The target was a stress-response A/B barrel domain-containing protein from Bacteroidota.

Target sequence: MKKIILILVIAMSSTAFSQAEPLEGPLVHTVLFWLDEPDNASNRADFEKAIKELMATNPQAIKSHLGRPASTEQRDVVDNSYTYLYMMTFANAKDEAAYQVDPTHLKFVESANHLWKKVVVYDSSAID

Starting minibinder sequence: QPKHLRVELDDDGGSNVRIIKPRNPNRLTPLELFIITIARRAANTDDPELRARARAAAERLLGLYDRKLAAQ

Folding the sequences together gives this model.
């Protein structure tokens, strides 16, 4: 006797095509750094080491991104004047406030604050 | 004319006040600005745990600031 176990579930698997997912962590904390000497390779290495340690150790952030001005097409609305962009997501404003005073964030500020001349911060909440 | 920056670490305006004299009162350093921000959070939050952490953060950053001044 031949068992026919033909489960027609194949079409359901193909519907898993990706769509852009919302960021995990609805409070988005974006920090733009201008280094005092942006072409100094030693200073860049020091900054990147310090901020990567923050990224690896901070307990409040859900997601993070460290970047530099991208190689996208230059347009008038693209501001590439910054040296680094650091983005973190948090569950809420309380977690962002805790981040600001966390020992991991303080260690970053203590070790690297002399490297930048300007910081701009954008805090945004997800629109549901 | 130089200005002193008052950093109050108590939530009731008590005796725990630190005075910062910046080198350039018209252009504060990133560290000076951060100390002021943290001290303001310590003074203005009603969450006791966050307030205690903010006070500890401000004290730690003021310690760094004092060491930088002494090294000059």
């Amino acid at each position: 006797m031949k068992k026919i176990i033909l489960i027609l579930v194949i079409a359901m698997s193909s519907t898993a095509f990706s769509q852009a997912e919302p960021l995990e962590g609805p409070l988005v904390h974006t920090v733009l750094f201008w280094l005092d000497e942006p072409d100094n390779a030693s200073n860049r290495a020091d900054f990147e080491k310090a901020i990567k340690e923050l990224m690896a150790t901070n307990p409040q952030a859900i997601k993070s991104h460290l970047g530099r001005p991208a190689s996208t097409e230059q347009r008038d609305v693209v501001d590439n004047s910054y040296t680094y962009l650091y983005m973190m997501t948090f569950a809420n404003a309380k977690d962002e406030a805790a981040y600001q005073v966390d020992p991991t964030h303080l260690k970053f500020v203590e070790s690297a604050n002399h490297l930048w001349k300007k910081v701009v911060v954008y805090d945004s909440s997800a629109i549901d | 004319q130089p200005k002193h920056l008052r950093v109050e670490l108590d939530d009731d305006g008590g005796s725990n006040v630190r005075i910062i004299k910046p080198r350039n009162p018209n252009r504060l350093t990133p560290l000076e600005l951060f100390i002021i921000t943290i001290a303001r959070r310590a003074a203005n939050t009603d969450d006791p745990e966050l307030r205690a952490r903010a006070r500890a953060a401000a004290e730690r950053l003021l310690g760094l600031y004092d060491r930088k001044l002494a090294a000059q």

All structures and binding outcomes here were computed rather than measured.

## Variant 1: Phe34His and Leu64His

In the starting design, the first reference, binder Phe34 on helix 1 lay against target His105, Leu106 and Val109, while Leu64 on helix 2 touched target Glu110. Predicted binding with Phe34His and Leu64His roughly held, and neither mutation was kept.

His34 retained only Val109, but His64 added a hydrogen bond to the Glu110 backbone. Binder Leu31 and Leu61 also gained contact with target Asn113 and Glu110, respectively. Losses and gains may have cancelled.

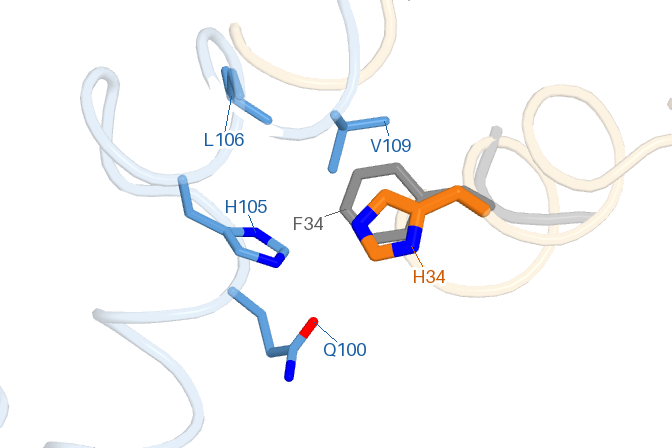
Phe34His is shown with the old side chain in gray, the new one in orange, and target Gln100, His105, Leu106 and Val109 in blue. In every panel, a dashed line is a polar contact in that particular model; the text follows the consensus of the predictions, so the two can differ.

## Variant 2: Ala57Phe

Binder Ala57, on helix 2, rested against target Val101 and Leu106. Ala57Phe was predicted to make the design a far looser binder than the reference. The variant could not be placed reliably on the target, probably because a phenyl ring did not fit where a methyl group had sat.

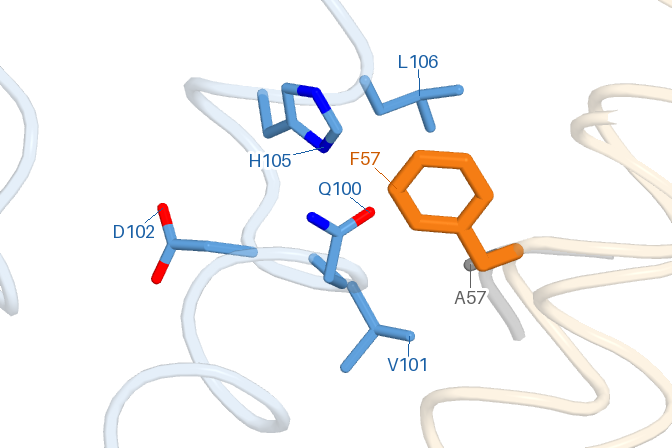
Ala57Phe is shown with target Gln100, Val101, Asp102, His105 and Leu106.

## Variant 3: Leu61Tyr

One turn along helix 2, binder Leu61 also touched target Leu106. Leu61Tyr was computed to be strongly unfavorable for binding. No dependable complex emerged, suggesting that a rigid ring with a polar tip suited this hydrophobic spot poorly.

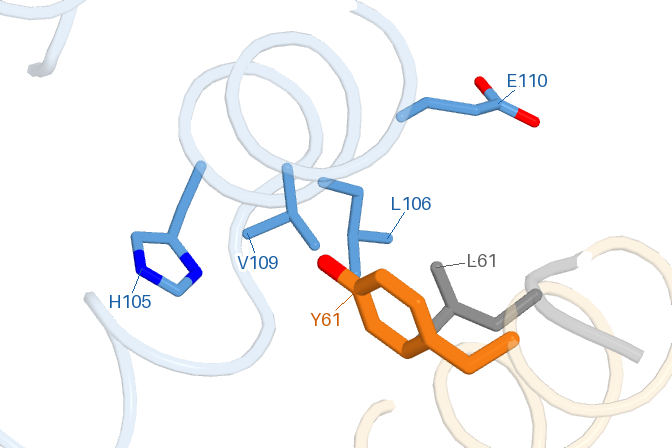
Leu61Tyr appears beside target His105, Leu106, Val109 and Glu110.

## Variant 4: Leu31Ala and Arg60Ala

Leu31Ala trimmed a helix 1 residue that only grazed target Val109 and Asn113. Arg60Ala removed a helix 2 side chain that lay along target Leu106 and Glu110 and formed a salt bridge with the latter. Against the reference, the computed outcome was strongly negative for binding.

The binder's position became uncertain. Losing the salt bridge was a plausible cause, though the two mutations were not separated.

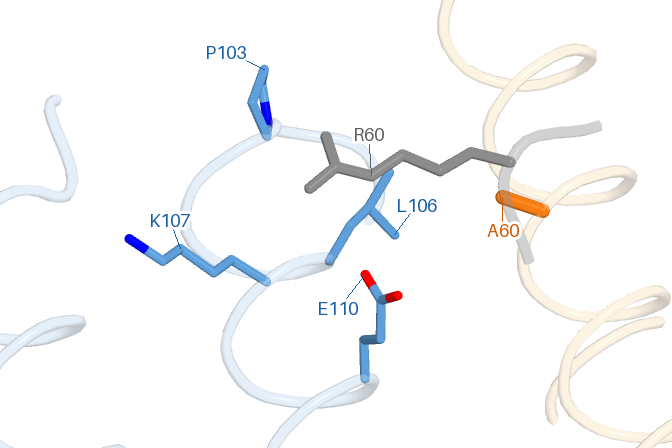
Arg60Ala is shown with target Pro103, Leu106, Lys107 and Glu110.

## Variant 5: Arg41Ala and Arg60Asn

Binder Arg41, on helix 1, touched target Ala97 and hydrogen-bonded to its backbone, while Arg60 paired with target Glu110. For the variant carrying Arg41Ala and Arg60Asn, modelled binding was far weaker than that of the reference.

No convincing bound arrangement was found. Both replacements were short and uncharged, so either could have cost the binder an anchor.

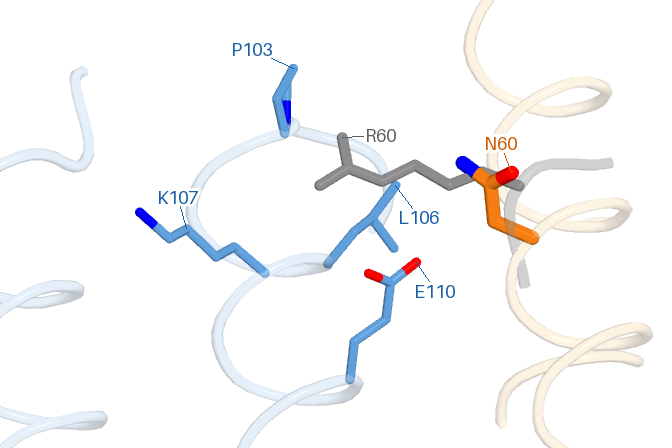
Arg60Asn appears with target Pro103, Leu106, Lys107 and Glu110.

## Variant 6: Ala54Trp

Binder Ala54, on helix 2, made only glancing contact with target Val101. Predicted binding with Ala54Trp worsened, though less severely than with Ala57Phe. The new contacts could not be established, but the indole was probably too bulky for the space beside Val101.

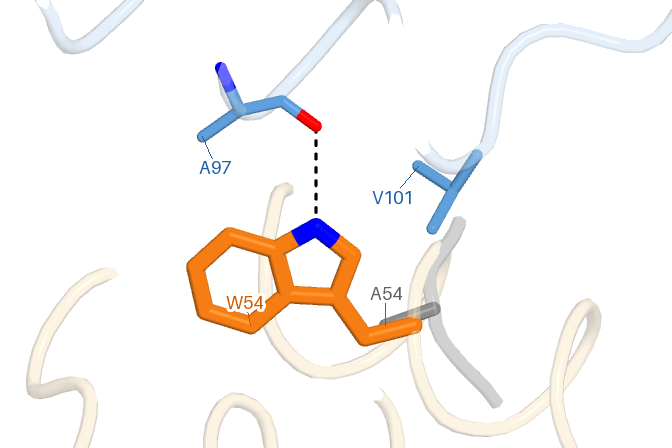
Ala54Trp is shown near target Ala97 and Val101.

## Variant 7: Leu31Arg

Binder Leu31 sat at the fringe of the interface, just reaching target Val109 and Asn113. Leu31Arg was expected to give a much looser binder than the reference. No trustworthy placement remained. Leucine's faint contacts did not explain so large a loss, although a charge near Val109 may have been costly.

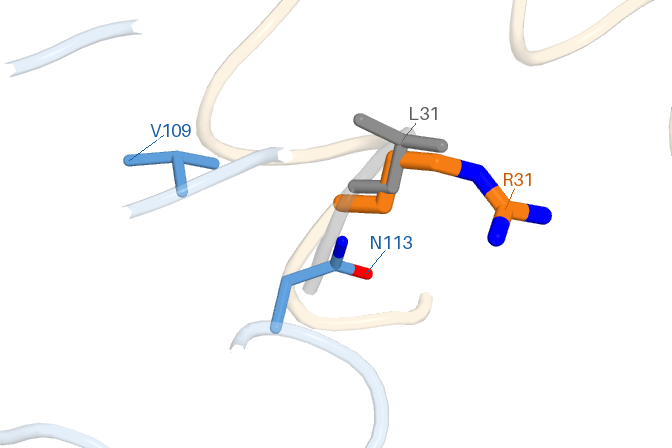
Leu31Arg is shown near target Val109 and Asn113.

## Variant 8: Leu64Phe

Leu64Phe put an aromatic ring where the binder's leucine had touched target Glu110. The mutation was predicted to be favorable, and this variant became the reference.

Phe64 touched the same residue, so no new partner explained the gain. A flat ring may have covered the nonpolar stem of the glutamate more fully.

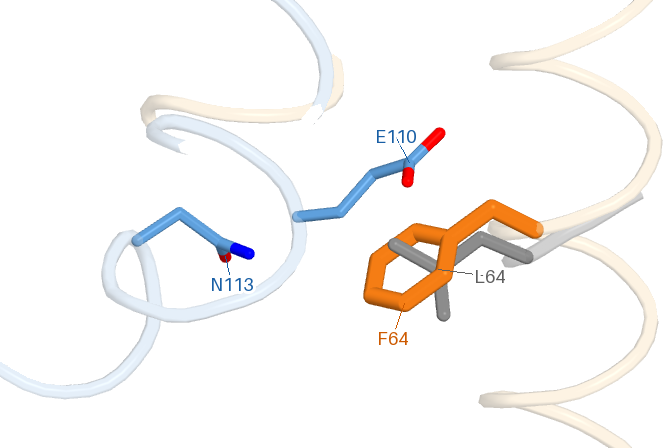
Leu64Phe appears with target Glu110 and Asn113.

## Variant 9: Ile38Thr and Ala57Tyr

Ile38Thr shortened a helix 1 side chain that met target Gln100 and Val101, and Ala57Tyr enlarged the one facing Val101 and Leu106. Compared with the new reference, the computed outcome was sharply negative.

The complex was poorly defined. Crowding at binder position 57 would have matched the Ala57Phe result, but Ile38Thr may have contributed.

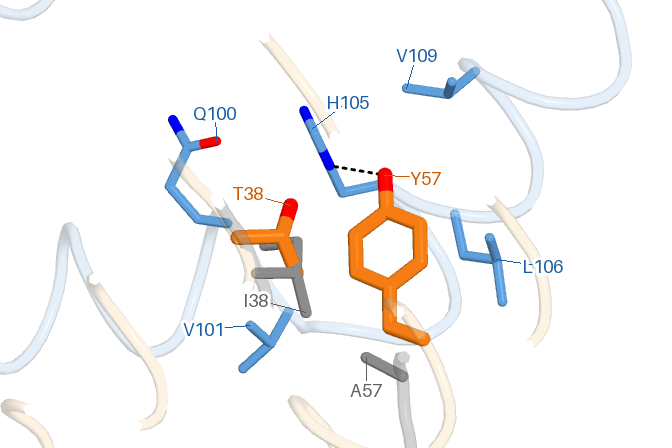
Ala57Tyr and Ile38Thr are shown with target Gln100, Val101, His105, Leu106 and Val109.

## Variant 10: Ala57Glu and Arg60His

Binder Ala57 and Arg60 both contacted target Leu106, with the alanine also against Val101 and the arginine paired with Glu110. With Ala57Glu and Arg60His, predicted binding was much weaker than that of the reference.

The contacts could not be read with confidence. Glutamate presumably brought charge onto a hydrophobic patch, while the shorter, mostly neutral histidine was unlikely to preserve the salt bridge.

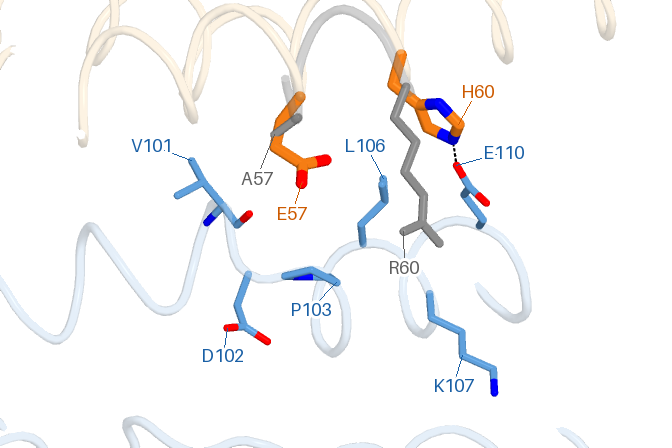
Arg60His and Ala57Glu are shown with target Val101, Asp102, Pro103, Leu106, Lys107 and Glu110.

## Variant 11: Arg60Met

This variant changed only the binder arginine that lay across target Leu106 and paired with Glu110. Modelled binding with Arg60Met worsened greatly, and no reliable binding mode was found. Methionine offered a long nonpolar chain, so the loss suggested that arginine's charged end mattered.

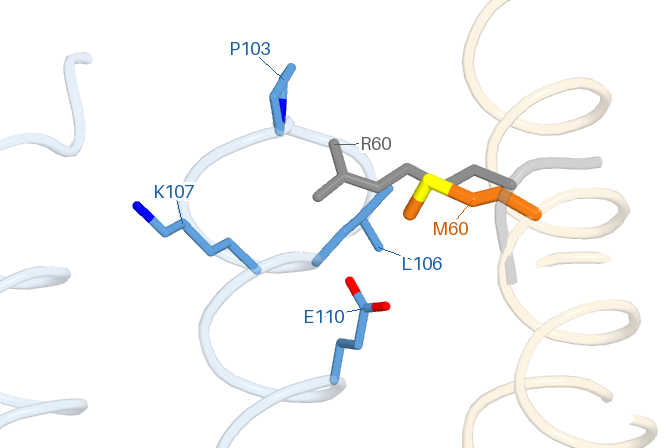
Arg60Met appears beside target Pro103, Leu106, Lys107 and Glu110.

## Variant 12: Arg41Leu and Leu61Arg

In the current reference, binder Arg41 touched target Ala97 and formed a salt bridge with Glu96, while binder Leu61 met target Leu106. Arg41Leu with Leu61Arg was predicted to make a far looser binder.

The variant had no well-defined position on the target. Removing a charge pair, burying a new charge beside Leu106, or both could have been responsible.

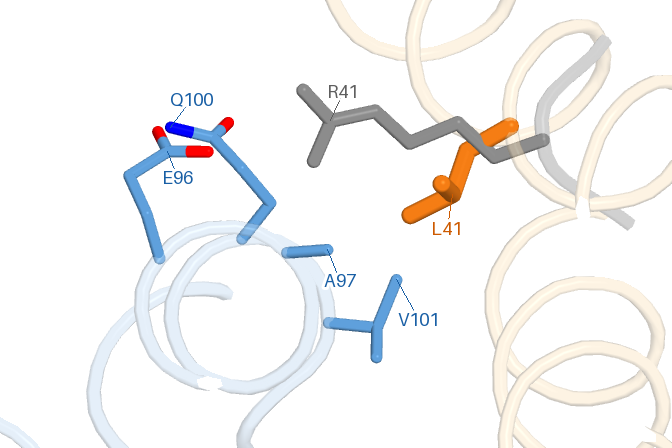
Arg41Leu is shown with target Glu96, Ala97, Gln100 and Val101.

## Variant 13: Ala57Leu and Phe64Tyr

Ala57Leu added bulk against target Val101 and Leu106, and Phe64Tyr added a hydroxyl to the ring over target Glu110. The pair was computed to be highly unfavorable.

No credible complex resulted. Even leucine may have been too large for binder position 57, though the tyrosine's share was unknown.

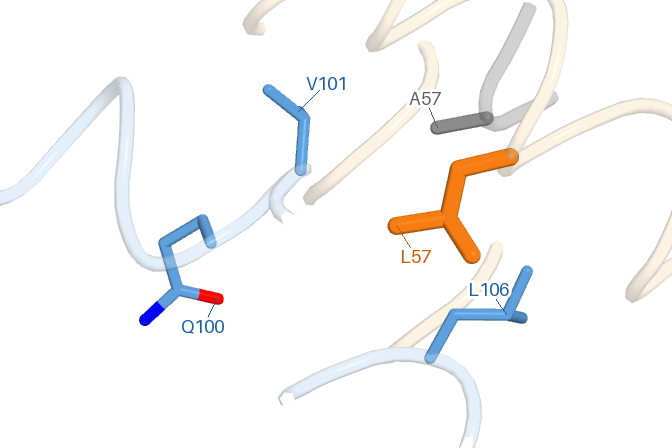
Ala57Leu appears with target Gln100, Val101 and Leu106.

## Variant 14: Ala57Leu and Phe64Lys

Ala57Leu, again facing target Val101 and Leu106, was combined with Phe64Lys, which replaced the ring on target Glu110 with a positive side chain. The computed outcome against the reference was heavily negative.

Placement was too uncertain to show whether lysine reached Glu110. The shared Ala57Leu was the simplest explanation for this loss and the previous one, but it was not tested alone.

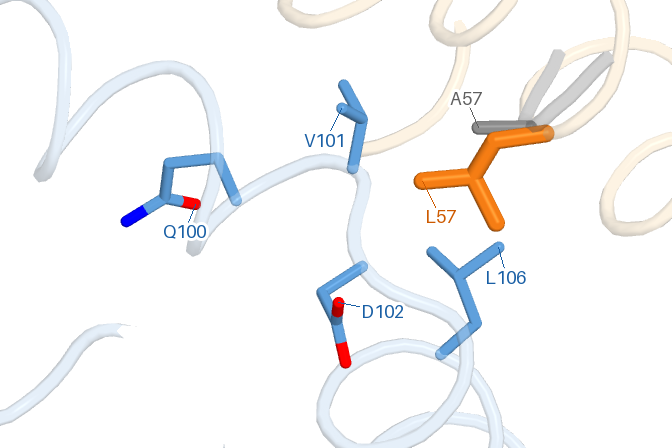
Ala57Leu is shown with target Gln100, Val101, Asp102 and Leu106, with the variant laid onto the earlier design's pose.

## Variant 15: Arg60Tyr and Leu61Ala

Binder Arg60 and Leu61 both leaned on target Leu106, and the arginine also paired with Glu110. The variant with Arg60Tyr and Leu61Ala had far weaker predicted binding than the reference.

Tyr60 still touched both target residues and hydrogen-bonded to Glu110, whereas Ala61 made no lasting contact. A neutral hydrogen bond may have been a poor substitute for the salt bridge, and the alanine probably left a gap.

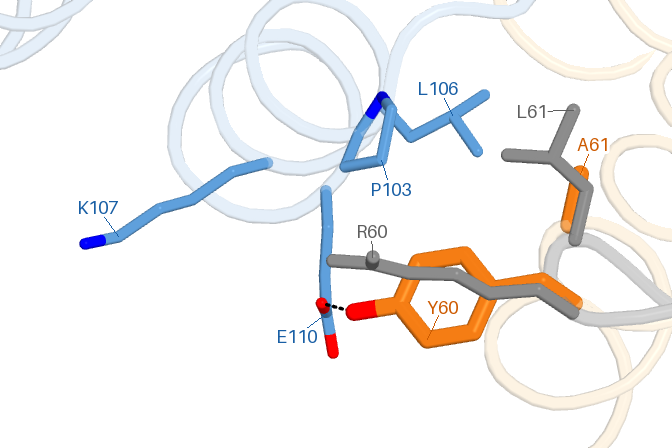
Arg60Tyr and Leu61Ala are shown with target Pro103, Leu106, Lys107 and Glu110.

## Variant 16: Ile38Gln and Phe64His

Binder Ile38 touched target Gln100 and Val101, and Phe64 covered target Glu110. Predicted binding with Ile38Gln and Phe64His stayed about level, so the reference was unchanged.

Gln38 and His64 hydrogen-bonded to the backbones of Gln100 and Glu110, respectively, and binder Leu50 and Arg53 gained contact with Val101. However, binder Asp47 lost its salt bridge to target Lys94, and binder Arg41 and Leu61 came away from target Ala97 and Leu106. The exchange appeared to be roughly even.

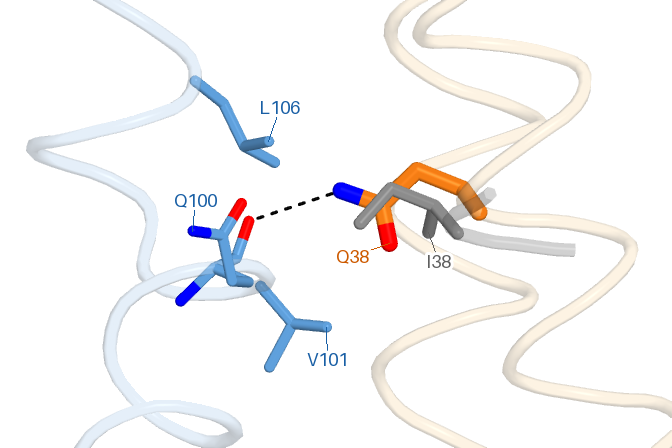
Ile38Gln appears beside target Gln100, Val101 and Leu106.

## Variant 17: Ala54Thr and Leu61Met

Binder Ala54 only brushed target Val101, and Leu61 touched target Leu106. Together, Ala54Thr and Leu61Met were predicted to make a tighter binder, and both joined Phe64 in the new reference.

Thr54 settled against Val101, and Met61 spanned target Leu106, Val109 and Glu110. Binder Pro30 gained target Val119, while binder Arg41 lost Ala97. The modestly larger threonine and the flexible methionine probably filled space without crowding, although neither could be credited alone.

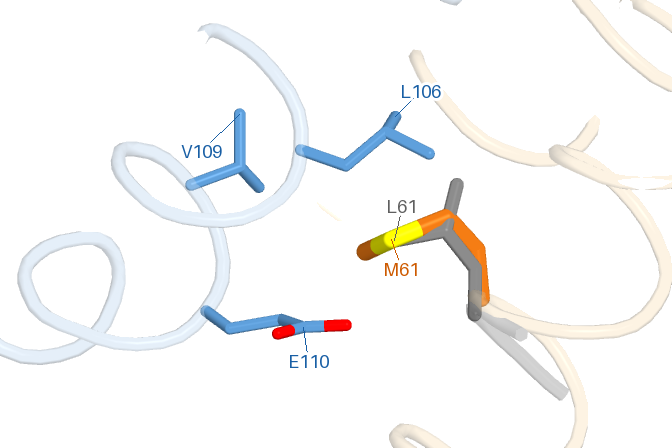
Leu61Met is shown with target Leu106, Val109 and Glu110.

## Variant 18: Phe34His

Binder Phe34 now sat among target Gln100, His105, Leu106 and Val109. Phe34His alone was computed to be strongly unfavorable and was not kept.

His34 retained only Val109, and binder Pro30 and Ile38 lost target Val119 and Val101, respectively. The smaller, more polar ring probably filled this site poorly. In variant 1, Leu64His may have masked that cost, or the starting interface may have been more tolerant.

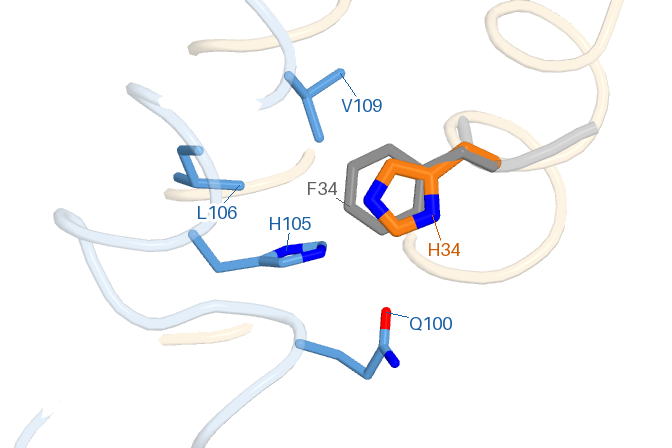
Phe34His appears among target Gln100, His105, Leu106 and Val109.

## The final design

The best design was variant 17, carrying Ala54Thr, Leu61Met and Leu64Phe. Its predicted binding was far better than that of the start, and its interface was modelled with confidence.

Final sequence: QPKHLRVELDDDGGSNVRIIKPRNPNRLTPLELFIITIARRAANTDDPELRARTRAAAERMLGFYDRKLAAQ

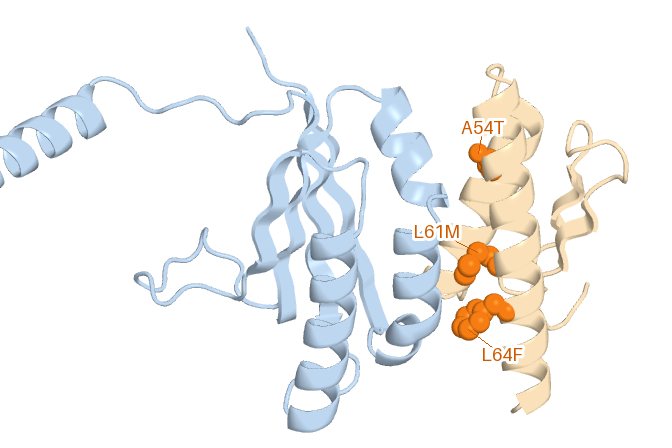
The final complex is shown with the target in pale blue, the binder in pale orange, and the side chains that differ from the start as orange spheres.

## What this target wants from a binder

The predictions favored a close, largely hydrophobic fit over target Val101, Leu106 and Val109. On the binder, that meant phenylalanine at 34 and alanine at 57, supported by isoleucine at 38 and by a small threonine at 54 paired with a flexible methionine at 61. Binder Pro30 extended the contact to target Trp116 and Val119, and binder Leu50 to target Ala97 and Ala98.

Around this patch, they favored arginine at 60 to pair with target Glu110, and phenylalanine over leucine at 64. Binder Arg41 and Asp47 formed salt bridges with target Glu96 and Lys94, and binder Lys68 hydrogen-bonded to target Asn113, but none of these was tested alone. Polar residues at 38 and 64 were tolerated together, without gain.

The single mutations argued against large rings at 54, 57 and 61, arginine at 31, histidine at 34, and losing the charge at 60. Every variant that enlarged Ala57 or replaced Arg60 was predicted to bind far more weakly, making these the clearest binder residues to preserve.